Nanobody variants against Slr0393

The target is the Slr0393 protein from Cyanophyceae, or possibly one domain of it.

Target sequence: MNEDLDNDFQKLYEKYKLARRKFCHDLEKLQRREENIRGYYTPRNVFNRWRDSIEGKKWKQNQYEKQQGKCACFGCAFVAQSPEYLEIDHIKPIATHPELSVNIKNLRLLCPPCNKRKGGR

Starting nanobody, numbered sequentially rather than by an antibody scheme: ELQLVESGGGLVQAGGSLTVSCAASGDTISDYILGWSRQAPGKERELVAEILPGSDADYADTVKGRFTISRDNAKNTLYLQMNSLKPEDTAMYYCAAYNPDALDIIDHWGQGTQVTVSG

Predicted starting complex, target first:
Amino acid sequence: MNEDLDNDFQKLYEKYKLARRKFCHDLEKLQRREENIRGYYTPRNVFNRWRDSIEGKKWKQNQYEKQQGKCACFGCAFVAQSPEYLEIDHIKPIATHPELSVNIKNLRLLCPPCNKRKGGR
Amino acid sequence: ELQLVESGGGLVQAGGSLTVSCAASGDTISDYILGWSRQAPGKERELVAEILPGSDADYADTVKGRFTISRDNAKNTLYLQMNSLKPEDTAMYYCAAYNPDALDIIDHWGQGTQVTVSG
């Protein structure tokens, strides 16, 4: 009698533990999904996707031609032989102007040393 | 075409202050990216500061907190306020500009103004 009762309570307790474990697991999955969604829409990631798109690559080619392959930093003598040797710089930083992250009027091309010196991270 | 003329250079004691100016003519500067670069004898020209259309500015690490770039679109003039000057700030200072919306981006340069910091 007491042994049967204890076994029935143990079975119920194990079901309770499994249900609680599943609930916590499902909650963690939703939290991770929320983090991934927020990460996808950061201004930096919106810019990175645009940069790697057909539209962004077409813009970079056009901007390279407008600059005659030159780095846009005042006084820099670097001239790139193709657009891939220049990096896109946000004239107004993303950190302070997230709304301009893909606005082409806020973008120019710099050589890697000038872009690094500006602190474009 | 846009023309740039610097003025206000001179001799100043270490720790002192000086303002250099860049007067623009031939076009309005309101849509231009403007900047100051400097060149000491025997050294390469280096960017000192740049200012976007509007008032957002960026500075070389060597001058942050000491120099202030500003523009006055009504006077068609760019300024560089230099405070806490050091002998290593001695250089020819050049004003520069380009229009980011132009079909071809061409840098416009002034002839420079000499700043000499003694002590």

All structures and effects on binding here are a model's predictions, presumably reasonable but not measured.

The first candidate puts leucine in place of Ile33 and asparagine in place of Leu34 in the binder's CDR1. It ranks far worse than the starting design, which remains the template. Ile33 rests against target Phe74 and Ile91, while Leu34 only grazes Phe74. The mutant cannot be placed reliably on the target, and either the altered branching or the new polar group could be responsible.

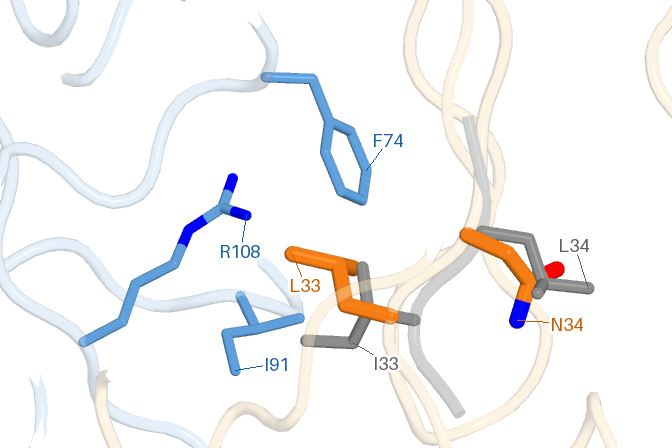
Leucine at 33 and asparagine at 34, overlaid on the template's pose, with old side chains gray, new ones orange, and target Phe74, Ile91 and Arg108 blue. These views use one predicted model apiece and draw its polar contacts as dashes; the text counts only contacts that most of the models share.

In CDR3, glutamate in place of Leu103 with leucine in place of Ile105 is computed to be strongly unfavorable. Leu103 hardly meets target Lys66, but Ile105 makes a backbone-to-backbone hydrogen bond with that residue and packs against both it and Gln67. No dependable pose emerges. Disturbed packing at 105 is a plausible cause, though the added charge may also matter.

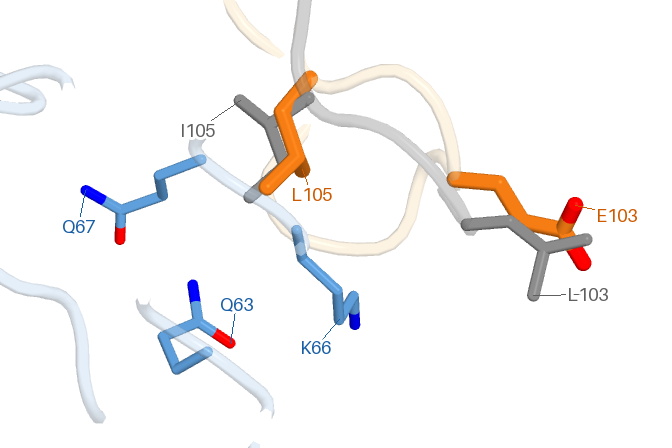
Glutamate at 103 and leucine at 105, with target Gln63, Lys66 and Gln67.

With tryptophan in place of both Glu50 and Leu52 in CDR2, the binder underperforms badly in silico. In the template, Glu50 forms a salt bridge with target Arg108, and Leu52 lies against Ile91 and Lys92. The mutations remove that charge pair and add two bulky rings, which may explain why the model finds no convincing complex.

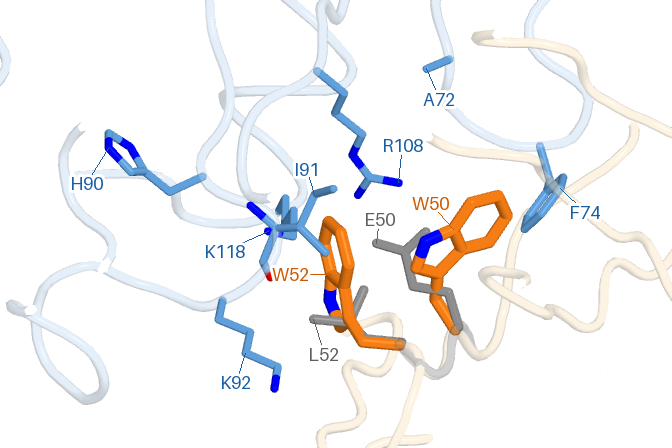
Tryptophans at 50 and 52, overlaid on the template's pose, near target Ile91, Lys92 and Arg108.

Isoleucine in place of Asp104 gives a poorer predicted binder. The aspartate only brushes target Glu65, Lys66 and Gln68, yet the mutant's placement is uncertain. Such light contacts do not explain the result.

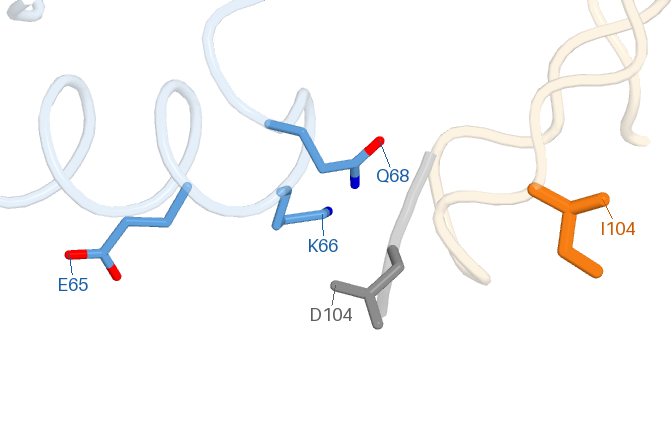
Isoleucine at 104, overlaid on the template's pose, with target Glu65, Lys66 and Gln68.

For serine in place of Ile105, the predicted effect is strongly negative, and no reliable pose remains. Serine could in principle keep the backbone hydrogen bond to target Lys66, but it offers little nonpolar surface to Lys66 and Gln67. This suggests that the isoleucine side chain helps hold this stretch of CDR3 in position.

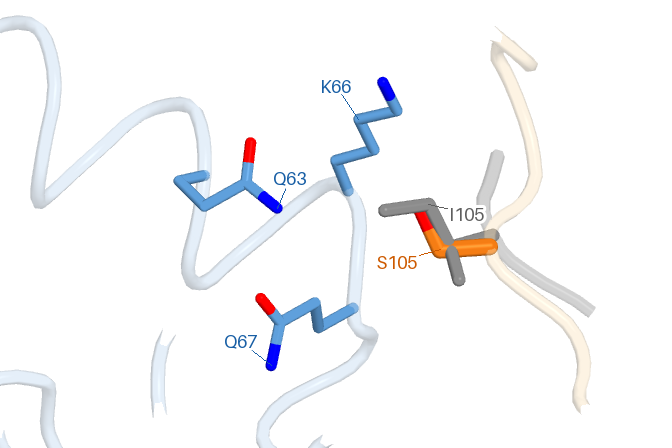
Serine at 105, with target Gln63, Lys66 and Gln67.

Histidine in place of Asp107, also in CDR3, ranks better. The aspartate packs against target Phe74. Histidine keeps that contact, adds packing against Ala72 and forms a hydrogen bond to the Ala72 backbone. A largely neutral ring that can hydrogen bond probably suits this nonpolar target loop better than a carboxylate does. This candidate becomes the template.

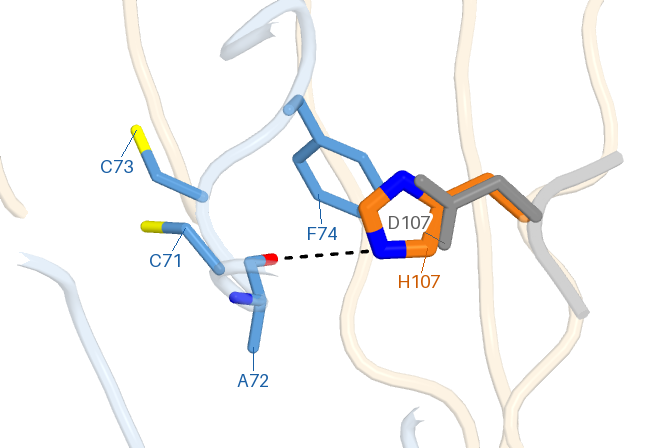
Histidine at 107, with target Cys71, Ala72, Cys73 and Phe74.

Leucine in place of Ile33 together with phenylalanine in place of Tyr98 makes a much poorer predicted binder, with no trustworthy pose. Tyr98, in CDR3, sets its ring against target Phe74 and hydrogen bonds to Arg108. Phenylalanine lacks the hydroxyl for such a bond, while leucine reshapes a side chain that meets Phe74 and Ile91. Both mutations look conservative, and their effects cannot be separated here.

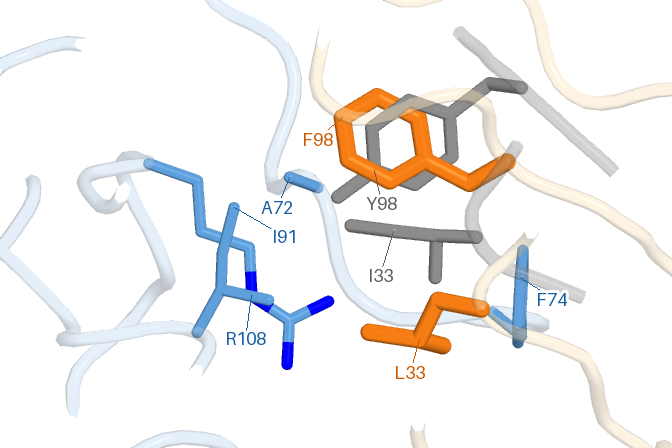
Leucine at 33 and phenylalanine at 98, with target Ala72, Phe74, Ile91 and Arg108.

Glutamate in place of Tyr98, combined with isoleucine in place of Asp104, ranks far worse. Glutamate might be expected to pair with target Arg108, but it has no ring to lay against Phe74, and the model settles on no clear arrangement. Asp104 only skims target Lys66 and Gln68, although its earlier result means that mutation may share the blame.

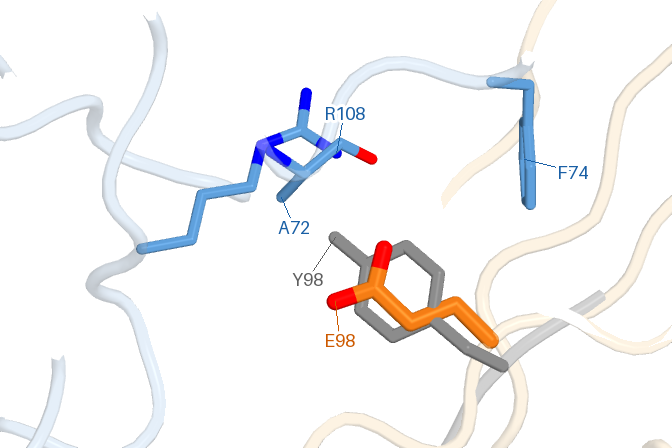
Glutamate at 98, overlaid on the template's pose, with target Ala72, Phe74 and Arg108.

The next candidate has tryptophan in place of Pro53 and valine in place of Tyr98, and is computed to be highly unfavorable. Its position on the target is unresolved. Valine is probably too short to reproduce the tyrosine's packing on target Phe74, and its side chain cannot hydrogen bond to Arg108. Pro53 scarcely reaches target Lys92, but replacing it could alter the shape of CDR2.

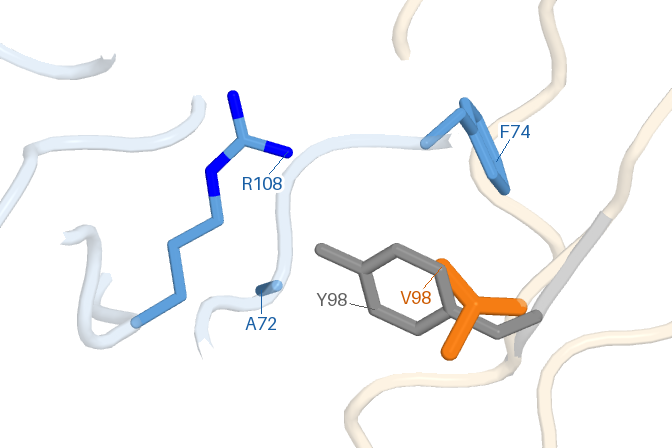
Valine at 98, overlaid on the template's pose, with target Ala72, Phe74 and Arg108.

Isoleucine in place of Gly35 with serine in place of Asp101 underperforms by a wide margin in silico. The original contacts are faint, Gly35 with target Phe74 and Asp101 with Lys66 and Lys105, and the mutant has no credible pose. A branched side chain at 35 might crowd Phe74, but the contacts alone do not establish a cause.

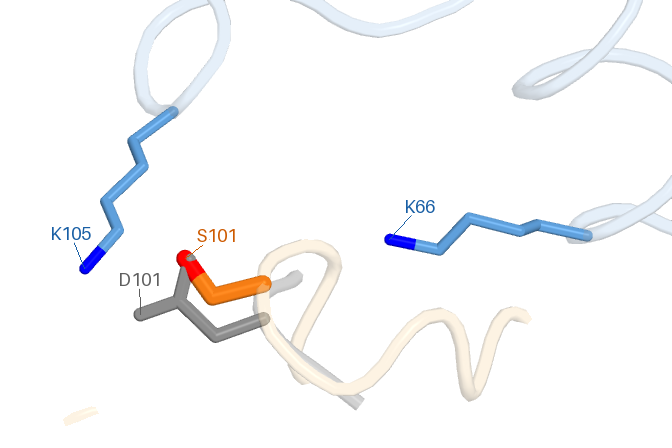
Serine at 101, overlaid on the template's pose, with target Lys66 and Lys105.

Arginine in place of Tyr98 and leucine in place of Ile105 have a large negative predicted effect. Arginine would bring a positive charge to where the tyrosine bonds with target Arg108, and leucine would change the fit against Lys66 and Gln67. Either could account for the lack of a well-defined complex.

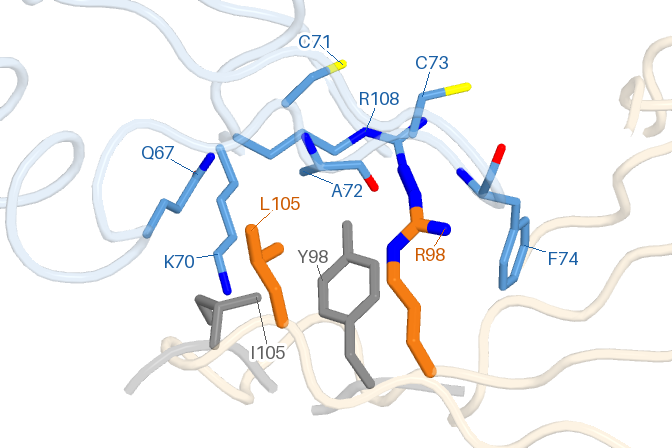
Arginine at 98 and leucine at 105, with target residues including Gln67, Phe74 and Arg108.

Isoleucine in place of Leu34 ranks far worse. Both residues make only marginal contact with target Phe74, and binder Glu50 even gains a salt bridge to target Lys118, so the contacts leave the drop unexplained. Position 34 usually points into a nanobody's core, where a change of shape might shift the neighboring interface residues.

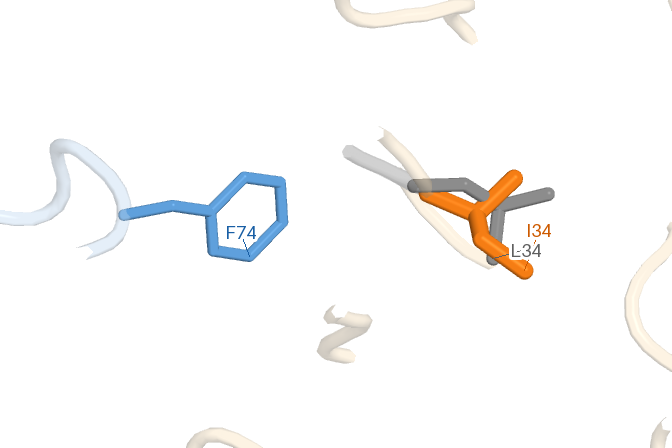
Isoleucine at 34, with target Phe74.

With aspartate in place of Gly54 and isoleucine in place of Asp104, the candidate outperforms the template in silico. Gly54, in CDR2, has no consistent partner, whereas Asp54 forms a salt bridge with target Lys92. Ile104 packs against target Gln68, which the aspartate only grazes. Elsewhere, binder Ile33 loses its contact with target Ile91. Since Ile104 alone is unfavorable in the starting design, the salt bridge is a tempting explanation, but Asp54 is not tested alone and the background now includes His107. Both mutations pass into the new template.

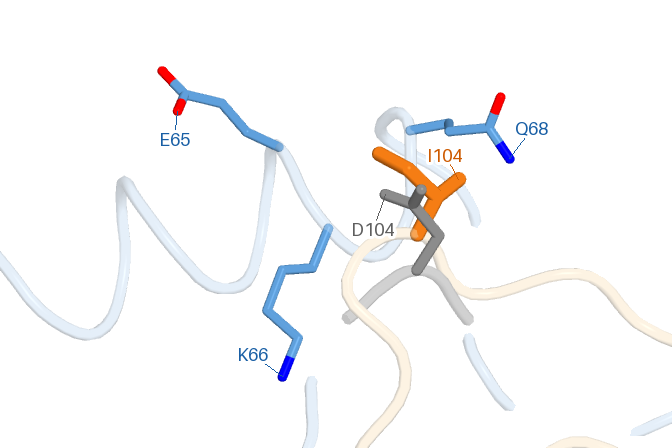
Isoleucine at 104, with target Glu65, Lys66 and Gln68.

Tryptophan in place of Ala97 with glutamine in place of Asp101 yields a far poorer predicted binder. These CDR3 residues make only glancing contacts in the template, Ala97 with target Phe74 and Asp101 with Lys105. The mutant cannot be positioned with confidence. There may be no room for tryptophan at the base of the loop, though losing the charge at 101 could contribute.

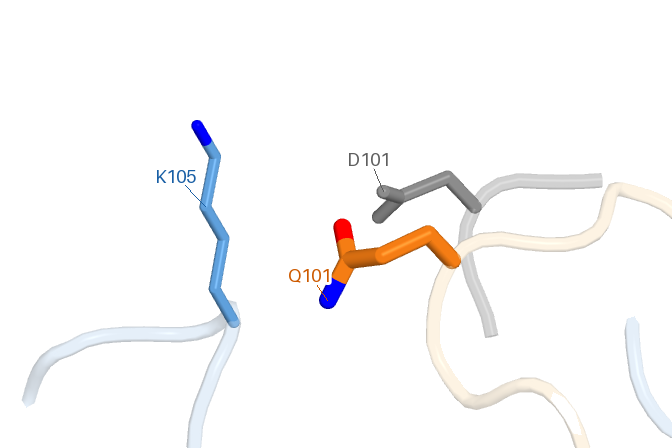
Glutamine at 101, with target Lys105.

Methionine in place of Tyr98 is computed to be very unfavorable and leaves the pose in doubt. Methionine is hydrophobic, but it supplies neither an aromatic ring for target Phe74 nor a hydroxyl for Arg108. As a single mutation, it gives the clearest evidence that the tyrosine itself matters, without showing which feature matters more.

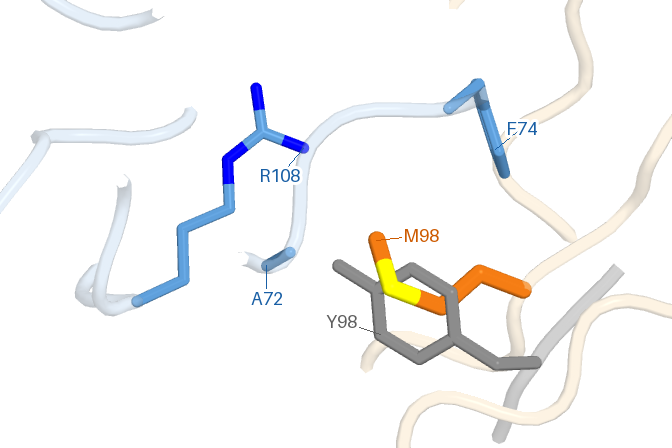
Methionine at 98, with target Ala72, Phe74 and Arg108.

Lysine in place of Asp54 ranks worse. The salt bridge to target Lys92 disappears, and the new lysine finds no lasting contact. This fits a preference for negative charge opposite Lys92, although reversing a charge may cost more than simply removing it. The template keeps Asp54.

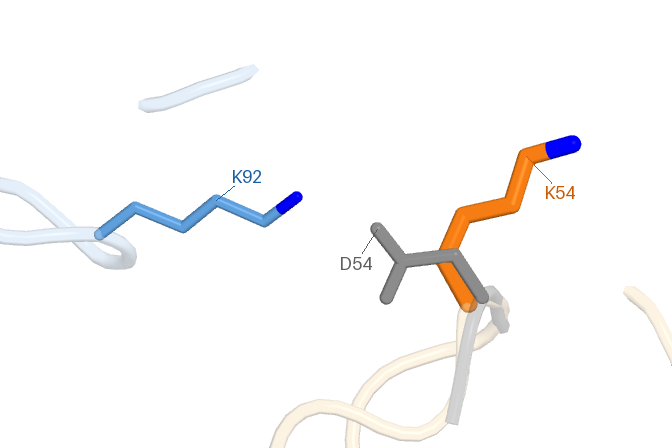
Lysine at 54, with target Lys92.

The best design overall carries aspartate in place of Gly54, isoleucine in place of Asp104 and histidine in place of Asp107. It ranks far better than the starting nanobody, and its interface is predicted with moderate confidence.

Final sequence: ELQLVESGGGLVQAGGSLTVSCAASGDTISDYILGWSRQAPGKERELVAEILPDSDADYADTVKGRFTISRDNAKNTLYLQMNSLKPEDTAMYYCAAYNPDALIIIHHWGQGTQVTVSG

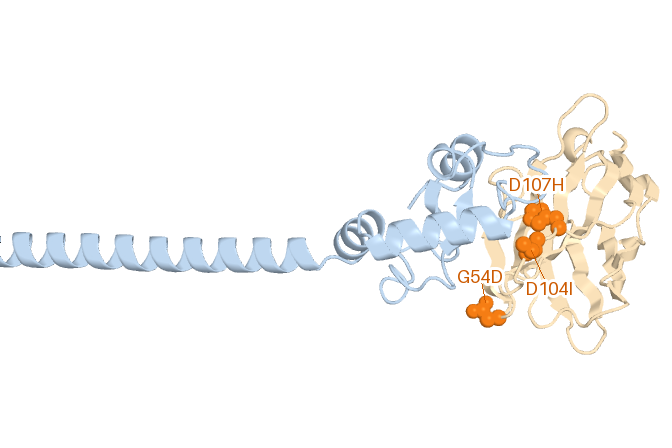
The whole final complex, with the target pale blue, the binder pale orange and the side chains that differ from the start as orange spheres.

The predictions favor a binder that surrounds target Phe74 with nonpolar and aromatic side chains. Binder Ile33, Leu47, Ala96, Tyr98, His107 and Trp109 all pack against it, and Ser37 hydrogen bonds to its backbone. The framework extends this patch, with Leu47 against target Cys73, and Arg45 and Trp109 against target Gly75. Two positions appear to want a ring that can also hydrogen bond: tyrosine at 98, reaching target Arg108, and histidine at 107, reaching the backbone of target Ala72.

Around this center, the predictions favor acidic residues opposite the target's basic ones, with Glu50 facing Arg108 and Asp54 facing Lys92, while binder Leu52 covers target Ile91 and Lys92. In CDR3, they favor isoleucine at 105, which packs on target Lys66 and Gln67 and bonds through its backbone to Lys66 and Gln68. Isoleucine at 104 adds packing on Gln68, but is supported only alongside Asp54 and His107.

The predictions argue against replacing Tyr98, shrinking Ile105 to serine, putting lysine at 54 or exchanging Leu34 even for isoleucine. Leucine at 33 or 105, loss of Asp101, and added bulk at 35, 50, 52, 53 or 97 also look risky, although that evidence comes only from paired mutations.